# Shaping an antibody Fv against a tetratricopeptide repeat protein

The target, a tetratricopeptide repeat protein or one domain of it: MNFTSFQQSISSSAPPSEASLYLQALWHDAKGDWDKAHVLIQDLPDQNAAWIHAYLHRKEGDNWNADYWYRRAGKKRPQQTLEEEWQSIASALLEEE

The starting antibody Fv: VH: QVQLQESGPGLVKPSETLSLTCTVSGFSVSDYFLHWVRQAPGKGLEWLGVIAPDGVTKYNTPFTSRLTISVDTSKNQFSLKLSSVTAADTAVYYCARDDDLGSLHWGQGTLVTVSS VL: EIVLTQSPDFQSVTPKEKVTITCRASQSVSSRLHWYQQKPDQSPKLLIKHATTLESGIPSRFSGSGSGTDFTLTINSLEAEDAATYYCQQSINAPFTFGQGTKLEIK

Predicted starting complex, target first:
Amino acid sequence: MNFTSFQQSISSSAPPSEASLYLQALWHDAKGDWDKAHVLIQDLPDQNAAWIHAYLHRKEGDNWNADYWYRRAGKKRPQQTLEEEWQSIASALLEEE
Amino acid sequence: QVQLQESGPGLVKPSETLSLTCTVSGFSVSDYFLHWVRQAPGKGLEWLGVIAPDGVTKYNTPFTSRLTISVDTSKNQFSLKLSSVTAADTAVYYCARDDDLGSLHWGQGTLVTVSS
Amino acid sequence: EIVLTQSPDFQSVTPKEKVTITCRASQSVSSRLHWYQQKPDQSPKLLIKHATTLESGIPSRFSGSGSGTDFTLTINSLEAEDAATYYCQQSINAPFTFGQGTKLEIK
């Protein structure tokens, strides 16, 4: 699955069956379900989960909490728009597959 | 069972440093955001600050020059130091665990009186 | 900083009645608003988190509603043990802030 097909899948009623929990979190976020996105990754221990976690808190305006999760992901809070960061995370996850 | 217990001197002289320890059980201090809140007698609740699991702190603006929050992972404790106290710092002090995006699980509280 | 204003400040109530307490935020806190109960000489106890979620072990007569700036705590059938002071608290932005409190007494 490439980025274009993943992005197009947001028009569907469910995430792609082959999508990881990380991609499912981004999919639900794009559908406007922040809570579902957060629940899917909040207990995962790795840096990819931490990056999505940081993005979700930046999106809701909790920047100090977001900065903790960026540090845990080995990153800094970006100057990108939220939409640009979503695309960066999704692209990075799809390249690791 | 998650529990938090504040301890320290109940009486502190003006201009000295108020020092409190929160001893916790049922969780590790290195896994949670940890808060201090106070309540002056007969008054409302005032947030003092927070320490993140990686040791980064945020303090309420009036306290930035006087407040230190720190963690001792070997003792499973975290602490509060408030320097240069006055009678206005007399309060019940609570430690709290951040359970879920800033919803708090509170300790029992300890009264600290600032008096000559 | 976000100011939370509760209403009423004080209410004297009869057991079995429905009680409504409101919390108004000076700017949107989304759903990052929590309700606590504090009895005399006790620490605050979490009742409702994230505006609407009942904390485990809290009686179902307590419920919360609202989002953004206007929030409500409801006690559907007051019991004598519910005599306490109630606080709302936001966690969307540091510093975390609390409402001034609402004291409930039994008639």
């Amino acid at each position: 699955m490439n980025f274009t097909s993943f992005q197009q899948s947001i028009s569907s009623s469910a995430p792609p069956s082959e999508a990881s929990l990380y991609l499912q979190a981004l999919w639900h976020d794009a559908k406007g379900d922040w809570d579902k996105a957060h629940v899917l990754i909040q207990d995962l221990p790795d840096q990819n989960a931490a990056w999505i976690h940081a993005y979700l808190h930046r999106k809701e305006g909790d920047n100090w909490n977001a900065d903790y999760w960026y540090r845990r992901a080995g990153k800094k809070r970006p100057q990108q728009t939220l939409e640009e960061e979503w695309q960066s995370i999704a692209s990075a996850l799809l390249e690791e597959e | 069972q998650v529990q938090l217990q504040e301890s320290g001197p109940g009486l502190v002289k003006p201009s000295e440093t108020l020092s409190l320890t929160c001893t916790v059980s049922g969780f590790s201090v290195s896994d949670y955001f940890l808060h201090w809140v106070r309540q002056a007698p007969g008054k409302g609740l005032e947030w003092l600050g927070v320490i993140a699991p990686d040791g980064v702190t945020k303090y309420n603006t009036p306290f930035t020059s006087r407040l230190t929050i720190s963690v001792d992972t070997s003792k499973n404790q975290f602490s509060l130091k408030l320097s240069s106290v006055t009678a206005a710092d007399t309060a019940v002090y609570y430690c709290a665990r951040d359970d879920d995006l800033g919803s708090l699980h509170w300790g029992q509280g300890t009264l600290v009186t600032v008096s000559s | 900083e976000i100011v939370l204003t509760q209403s009423p400040d004080f209410q004297s109530v009869t057991p079995k009645e429905k009680v409504t307490i409101t919390c108004r935020a000076s700017q949107s806190v989304s759903s990052r608003l929590h309700w606590y109960q504090q009895k005399p000489d006790q620490s605050p106890k979490l009742l409702i988190k994230h505006a609407t979620t009942l904390e485990s072990g809290i009686p179902s007569r307590f419920s919360g509603s609202g989002s953004g700036t206007d929030f409500t705590l409801t006690i559907n059938s007051l019991e004598a043990e519910d005599a306490a002071t109630y606080y709302c608290q936001q966690s969307i932005n540091a510093p975390f802030t609390f409402g001034q409190g609402t004291k409930l007494e039994i008639k």

The site was largely helical. Target Trp64, Tyr68 and Arg71 faced VH CDR1 and CDR2, His38 and His57 met VH CDR3, and the acidic Glu60 and Asp62 faced VL. Binder residues are marked VH or VL, and numbering is sequential along each chain. All structures and binding outcomes were computed, and none was measured.

## The aromatic patch and the acidic edge

The first design changed VH phenylalanine 33 to tyrosine and VH valine 56 to tryptophan. The phenylalanine had rested against target Trp64 and Tyr68, and the valine against Arg71. The pair was predicted to be highly detrimental to binding, so the starting Fv remained the current lead. No reliable binding pose emerged, perhaps because the larger side chains crowded the site.

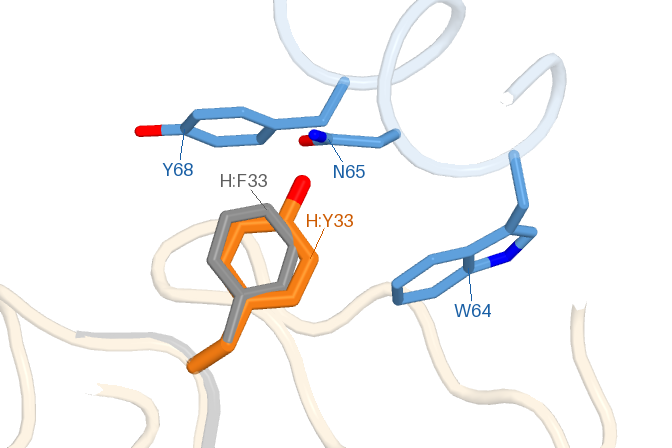
VH phenylalanine 33 (gray) to tyrosine (orange), overlaid on the lead's pose, with target Trp64, Asn65 and Tyr68 (blue). Throughout, dashed lines are the polar contacts of just the one model drawn; the text follows the consensus of the predictions, so the two can differ.

The next design combined VH aspartate 54 to asparagine with VL isoleucine 92 to leucine. The aspartate had touched target Tyr68 and formed a salt bridge with Arg71, while the isoleucine met Glu60. The modelled outcome was a greatly destabilized complex. The Fv could not be placed confidently; losing the charge opposite Arg71 was a plausible cause, though this design could not separate the changes.

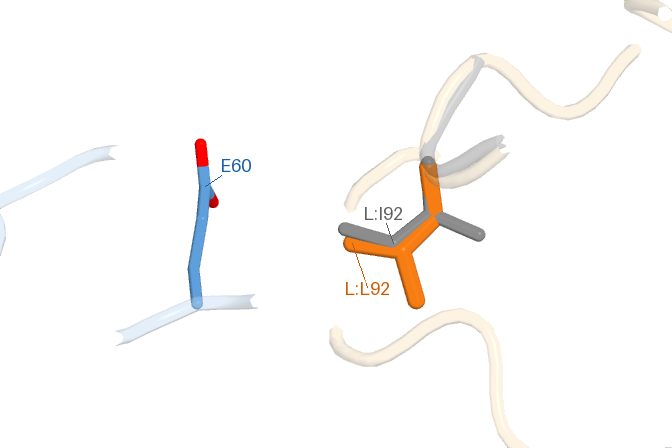
VL isoleucine 92 to leucine, overlaid on the lead's pose, with target Glu60.

VH lysine 58 to valine replaced a side chain lying against target Trp64. This variant was predicted to bind less strongly than the current lead. Valine made no lasting contact, probably because it lacked the reach of lysine's long aliphatic stem.

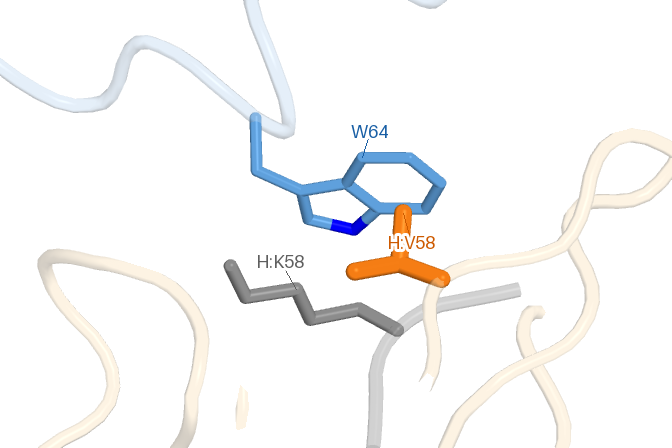
VH lysine 58 to valine, with target Trp64.

VH proline 53 to leucine and VH aspartate 54 to alanine altered neighbours that both touched target Tyr68, the aspartate also pairing with Arg71. Together they were predicted to harm binding severely. No dependable pose remained, possibly because the loop lost both proline's rigidity and the salt bridge.

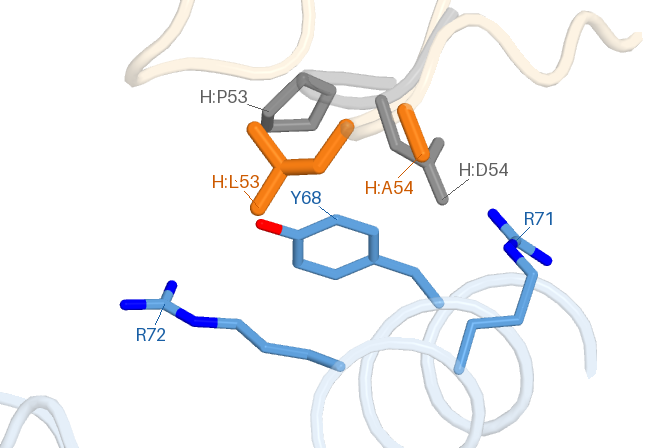
VH proline 53 to leucine and aspartate 54 to alanine, overlaid on the lead's pose, with target Tyr68, Arg71 and Arg72.

VH phenylalanine 33 to tryptophan, beside target Trp64 and Tyr68, came with VH valine 56 to arginine, beside Arg71. The computed result was strong destabilization. The binding geometry was unresolved, but an oversized ring or repulsion between arginines could have been responsible.

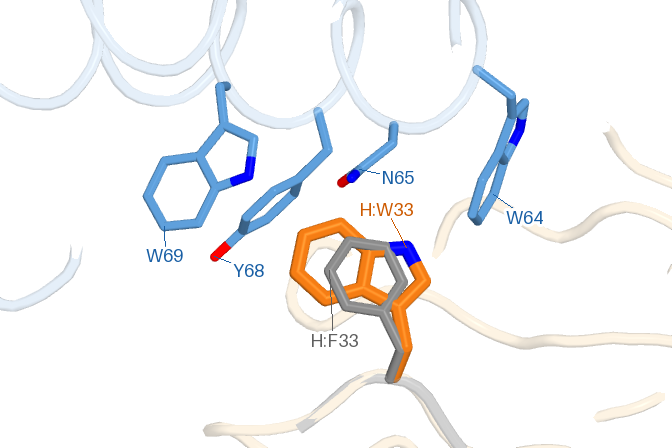
VH phenylalanine 33 to tryptophan, overlaid on the lead's pose, with target Trp64, Asn65, Tyr68 and Trp69.

VL arginine 32 to threonine replaced the salt-bridge partner of target Glu60 and Asp62. The variant was expected to bind far less strongly than the current lead. This change alone left no convincing pose, suggesting that the acidic edge needed a long, positively charged partner.

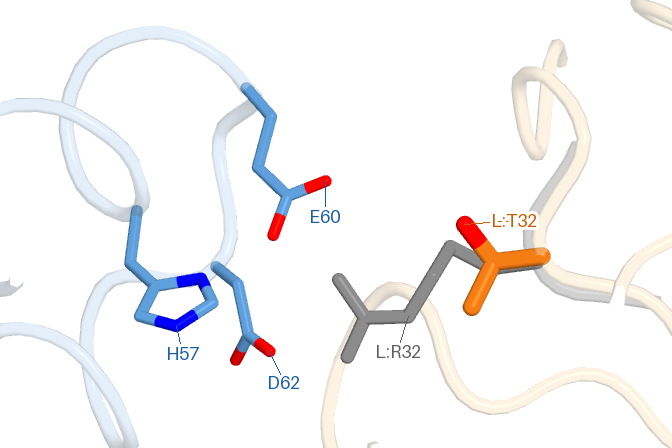
VL arginine 32 to threonine, overlaid on the lead's pose, with target His57, Glu60 and Asp62.

VH valine 56 to glutamate put an acid where valine had touched target Arg71. The change was predicted to be neutral for binding and was not kept. Glutamate lay against Arg71 without forming a salt bridge, which may explain why its charge added nothing.

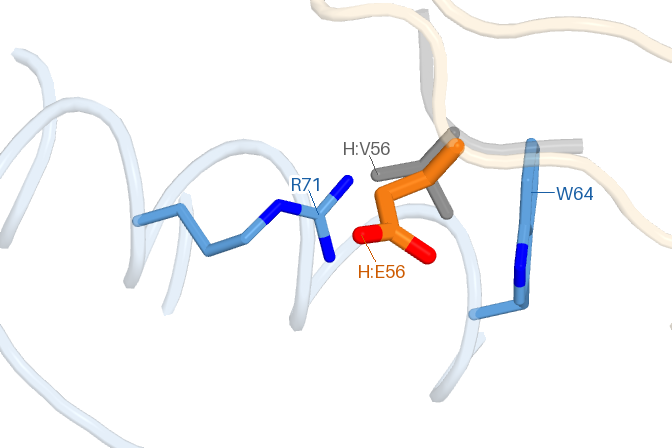
VH valine 56 to glutamate, with target Trp64 and Arg71.

VL isoleucine 92 to leucine, at the contact with target Glu60, was then tried alone. It stabilized the modelled complex, and this design became the current lead. Leucine only grazed Glu60, Gly61 and Asp62, so the contacts did not explain the gain. The result did implicate VH aspartate 54 to asparagine as the harmful half of the earlier pair.

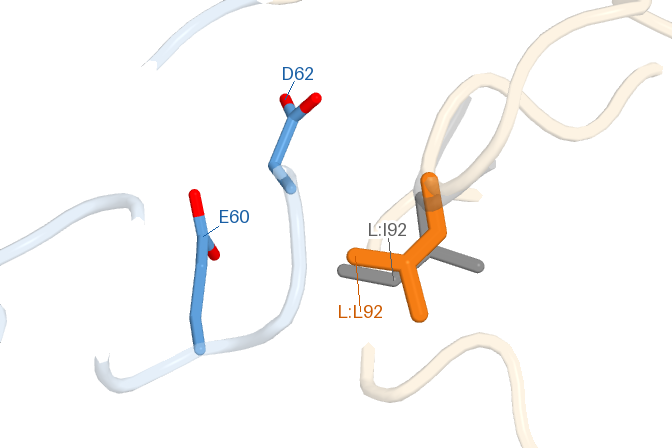
VL isoleucine 92 to leucine, with target Glu60 and Asp62.

## Around target Trp64 and the CDR3 loops

VH phenylalanine 33 to histidine accompanied VH valine 50 to tyrosine. Both old residues had touched target Trp64, and the phenylalanine also Tyr68. Predicted binding was weaker than for the current lead. The new rings kept those partners, and VL Ser91 and Phe96 reached Trp64, but VH Ala52 and Lys58 lost it, and VL Asn93 lost its hydrogen bond to target Gly61. The packing had apparently shifted to a poorer fit.

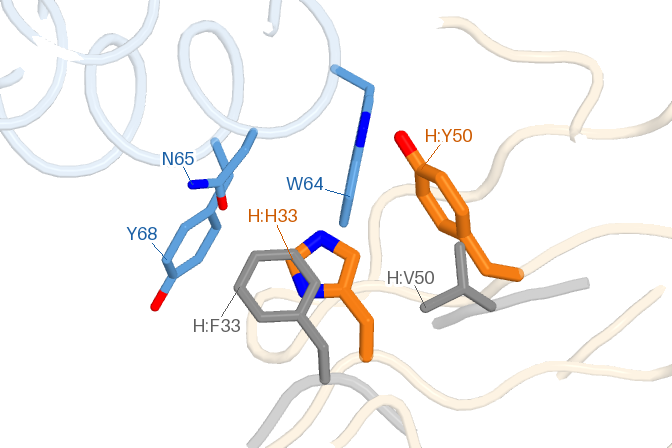
VH phenylalanine 33 to histidine and valine 50 to tyrosine, with target Trp64, Asn65 and Tyr68.

VH serine 103 to alanine was paired with VL asparagine 93 to serine. The old serine had no persistent target contact, while the asparagine hydrogen-bonded to the backbone of Gly61. The pair was predicted to benefit binding, and both changes were carried forward. Neither new residue held the target, but VH Asp100 gained hydrogen bonds to target His38, His53 and His57. Either change may have let VH CDR3 settle against these histidines.

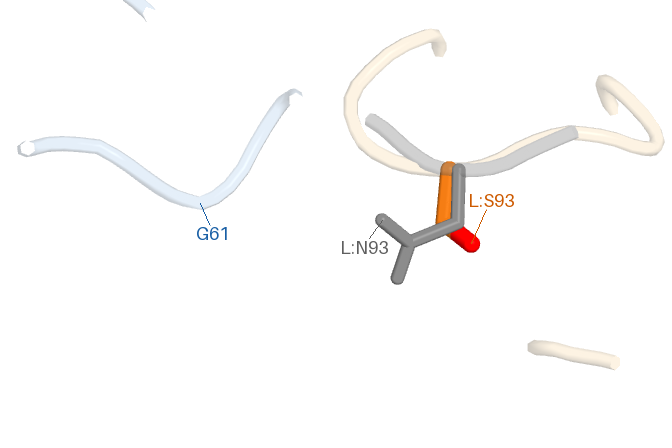
VL asparagine 93 to serine, with target Gly61.

VH alanine 52 to methionine and VH lysine 58 to phenylalanine both replaced residues touching target Trp64. The computed complex was much less stable. Methionine reached Trp64 and Tyr68, VL Ala94 met Trp64, and VL Arg32 hydrogen-bonded to target His57, but phenylalanine found no steady partner. Crowding by methionine or loss of the lysine may have outweighed these additions.

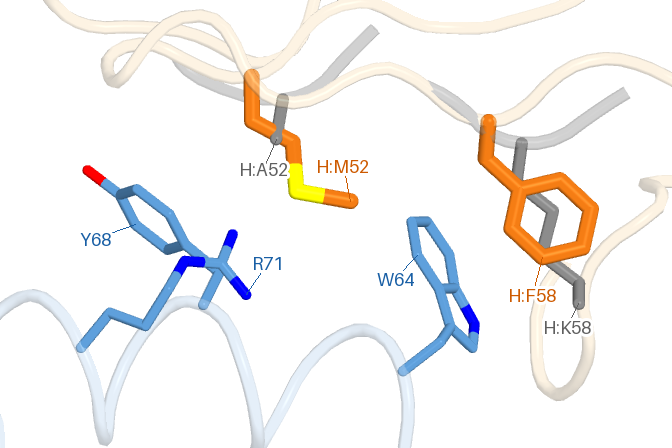
VH alanine 52 to methionine and lysine 58 to phenylalanine, with target Trp64, Tyr68 and Arg71.

VL serine 30 to valine and VL alanine 94 to leucine enlarged residues that had made no consistent target contact. The variant was predicted to bind more strongly than the current lead and replaced it. Leucine packed against target Trp64, while valine merely brushed Glu60. Fuller burial of the indole ring was a likely reason, although neither change was tested alone.

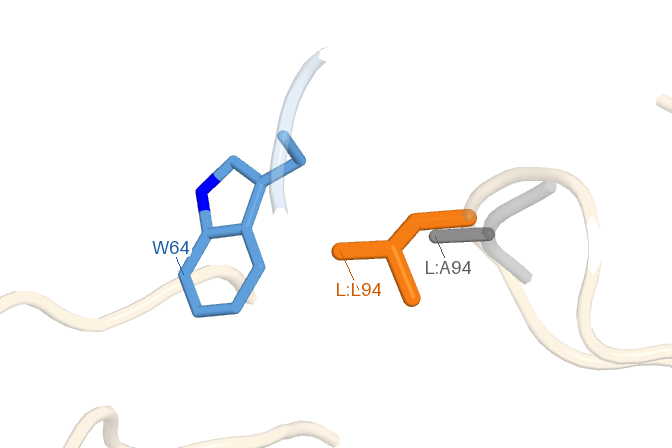
VL alanine 94 to leucine, with target Trp64.

VL serine 31 to threonine and VL phenylalanine 96 to tryptophan also enlarged residues without a steady target partner. They were predicted to be neutral for binding and were not retained. Neither engaged the target, and VH Phe33 lost a contact it had acquired with target Asn65, at little apparent cost.

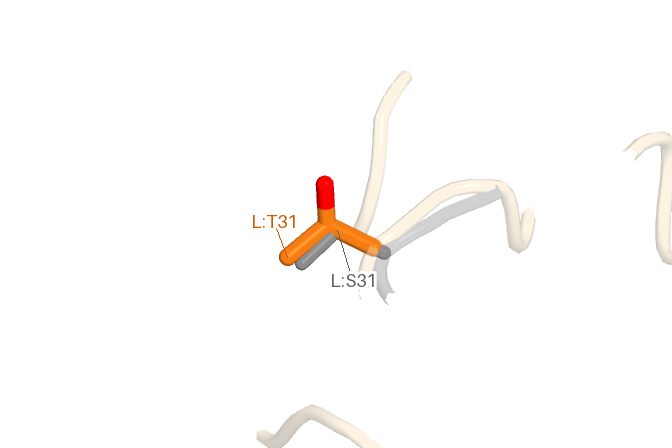
VL serine 31 to threonine, with no target residue near enough to draw.

## The histidine cluster

VH aspartate 100 to glycine came with VH leucine 101 to proline. In the current lead, the aspartate hydrogen-bonded to target His38, His53, His57 and Trp69, and through its backbone to Asn65; the leucine lay against Trp34 and His38. The predicted outcome was severe destabilization. Glycine held no contact, and proline only skimmed His57 and Asn65. The loop had probably lost its shape along with its polar and hydrophobic grip.

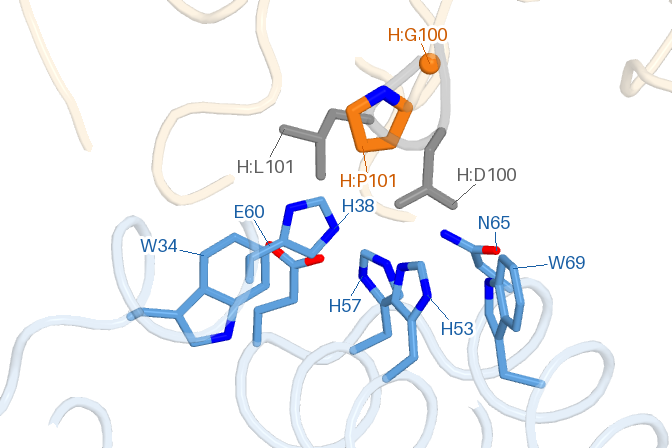
VH aspartate 100 to glycine and leucine 101 to proline, with target Trp34, His38, His53, His57, Asn65 and Trp69.

VH phenylalanine 33 to tyrosine was next combined with VH aspartate 100 to threonine. The phenylalanine had touched target Trp64, Asn65 and Tyr68, and the aspartate had engaged the histidines, Trp69 and Asn65. Modelled binding was far weaker than for the current lead. Tyrosine hydrogen-bonded to Asn65 and kept Tyr68 but left Trp64, and nearby packing shifted. Threonine retained only the backbone bond to Asn65, suggesting that a hydroxyl could not replace the carboxylate, though tyrosine may have shared the blame.

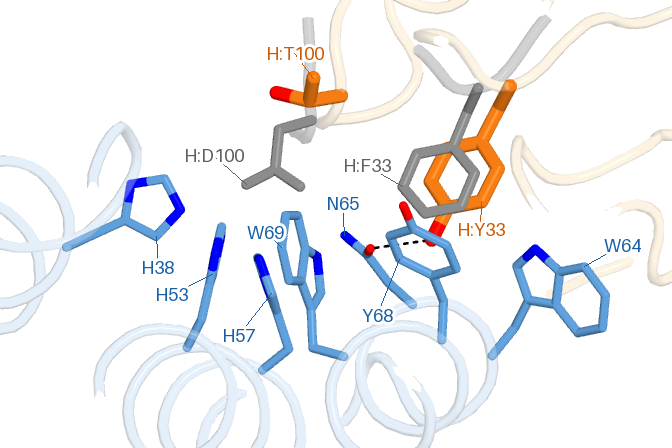
VH phenylalanine 33 to tyrosine and aspartate 100 to threonine, with target His38, His53, His57, Trp64, Asn65 and Tyr68.

## VH CDR2 and the rim

VH valine 50 to glutamate and VH proline 53 to tryptophan replaced residues against target Trp64 and Tyr68, respectively. The pair was predicted to be strongly detrimental to binding. No trustworthy pose was found; burying a charge or forcing a large ring into the turn could have disrupted the fit.

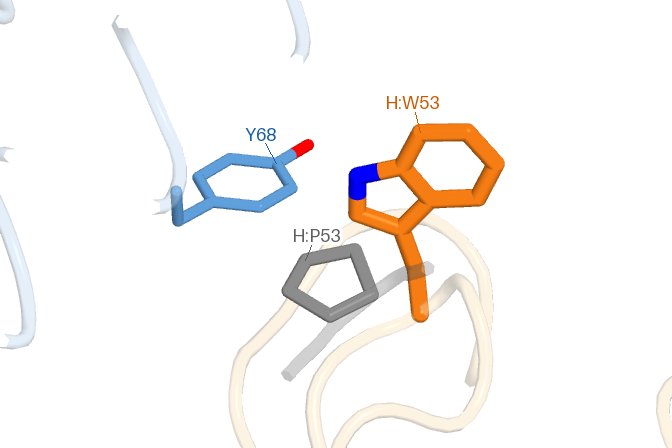
VH proline 53 to tryptophan, overlaid on the lead's pose, with target Tyr68.

VH valine 56 to alanine, at the contact with target Arg71, accompanied the reversion of VL leucine 92 to isoleucine, at Glu60. Computed stability was essentially unchanged, and the current lead stood. Alanine lightly touched Trp64 and Arg71, and isoleucine still met Glu60. Leucine's earlier advantage may have depended on its surroundings, or the changes may have offset each other.

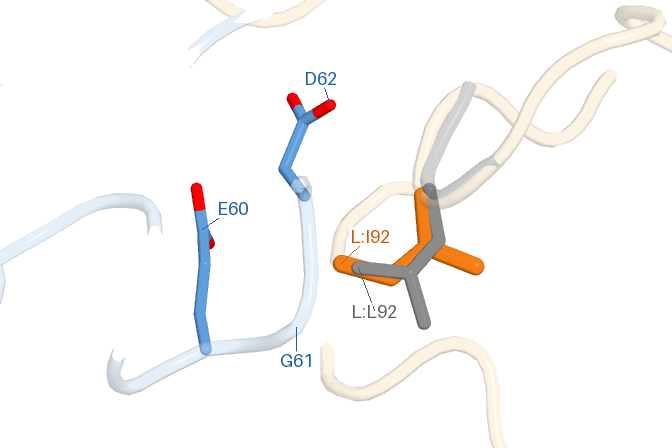
VL leucine 92 to isoleucine, with target Glu60, Gly61 and Asp62.

## The interface as a whole

The best design overall: VH: QVQLQESGPGLVKPSETLSLTCTVSGFSVSDYFLHWVRQAPGKGLEWLGVIAPDGVTKYNTPFTSRLTISVDTSKNQFSLKLSSVTAADTAVYYCARDDDLGALHWGQGTLVTVSS VL: EIVLTQSPDFQSVTPKEKVTITCRASQSVVSRLHWYQQKPDQSPKLLIKHATTLESGIPSRFSGSGSGTDFTLTINSLEAEDAATYYCQQSLSLPFTFGQGTKLEIK

It carried VH serine 103 to alanine and, in VL, serine 30 to valine, isoleucine 92 to leucine, asparagine 93 to serine and alanine 94 to leucine. Its interface was modelled with confidence, and its predicted binding was far better than that of the starting Fv.

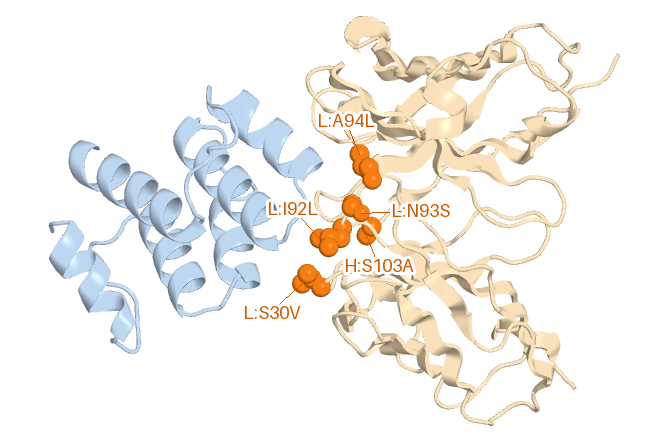
The final complex, with the target pale blue, the binder pale orange and side chains that differ from the start as orange spheres.

The predictions favored a close, largely nonpolar cradle for target Trp64 and Tyr68, built from VH Phe33, compact VH Val50, Ala52 and Pro53, the long side chain of VH Lys58, and VL Leu94. Around it they favored matched polar partners: VH Asp54 for target Arg71, VL Arg32 for Glu60 and Asp62, and VH Asp100 for the histidine cluster, with hydrophobic VH Leu101 against Trp34 and His38.

VH position 56 appeared to tolerate glutamate or alanine, and VL position 92 suited leucine or, in one setting, isoleucine. The predictions disfavored designs that removed the charged partners, shortened VH Lys58, or put extra bulk or charge into the VH side of the cradle, although most of that evidence came from paired changes.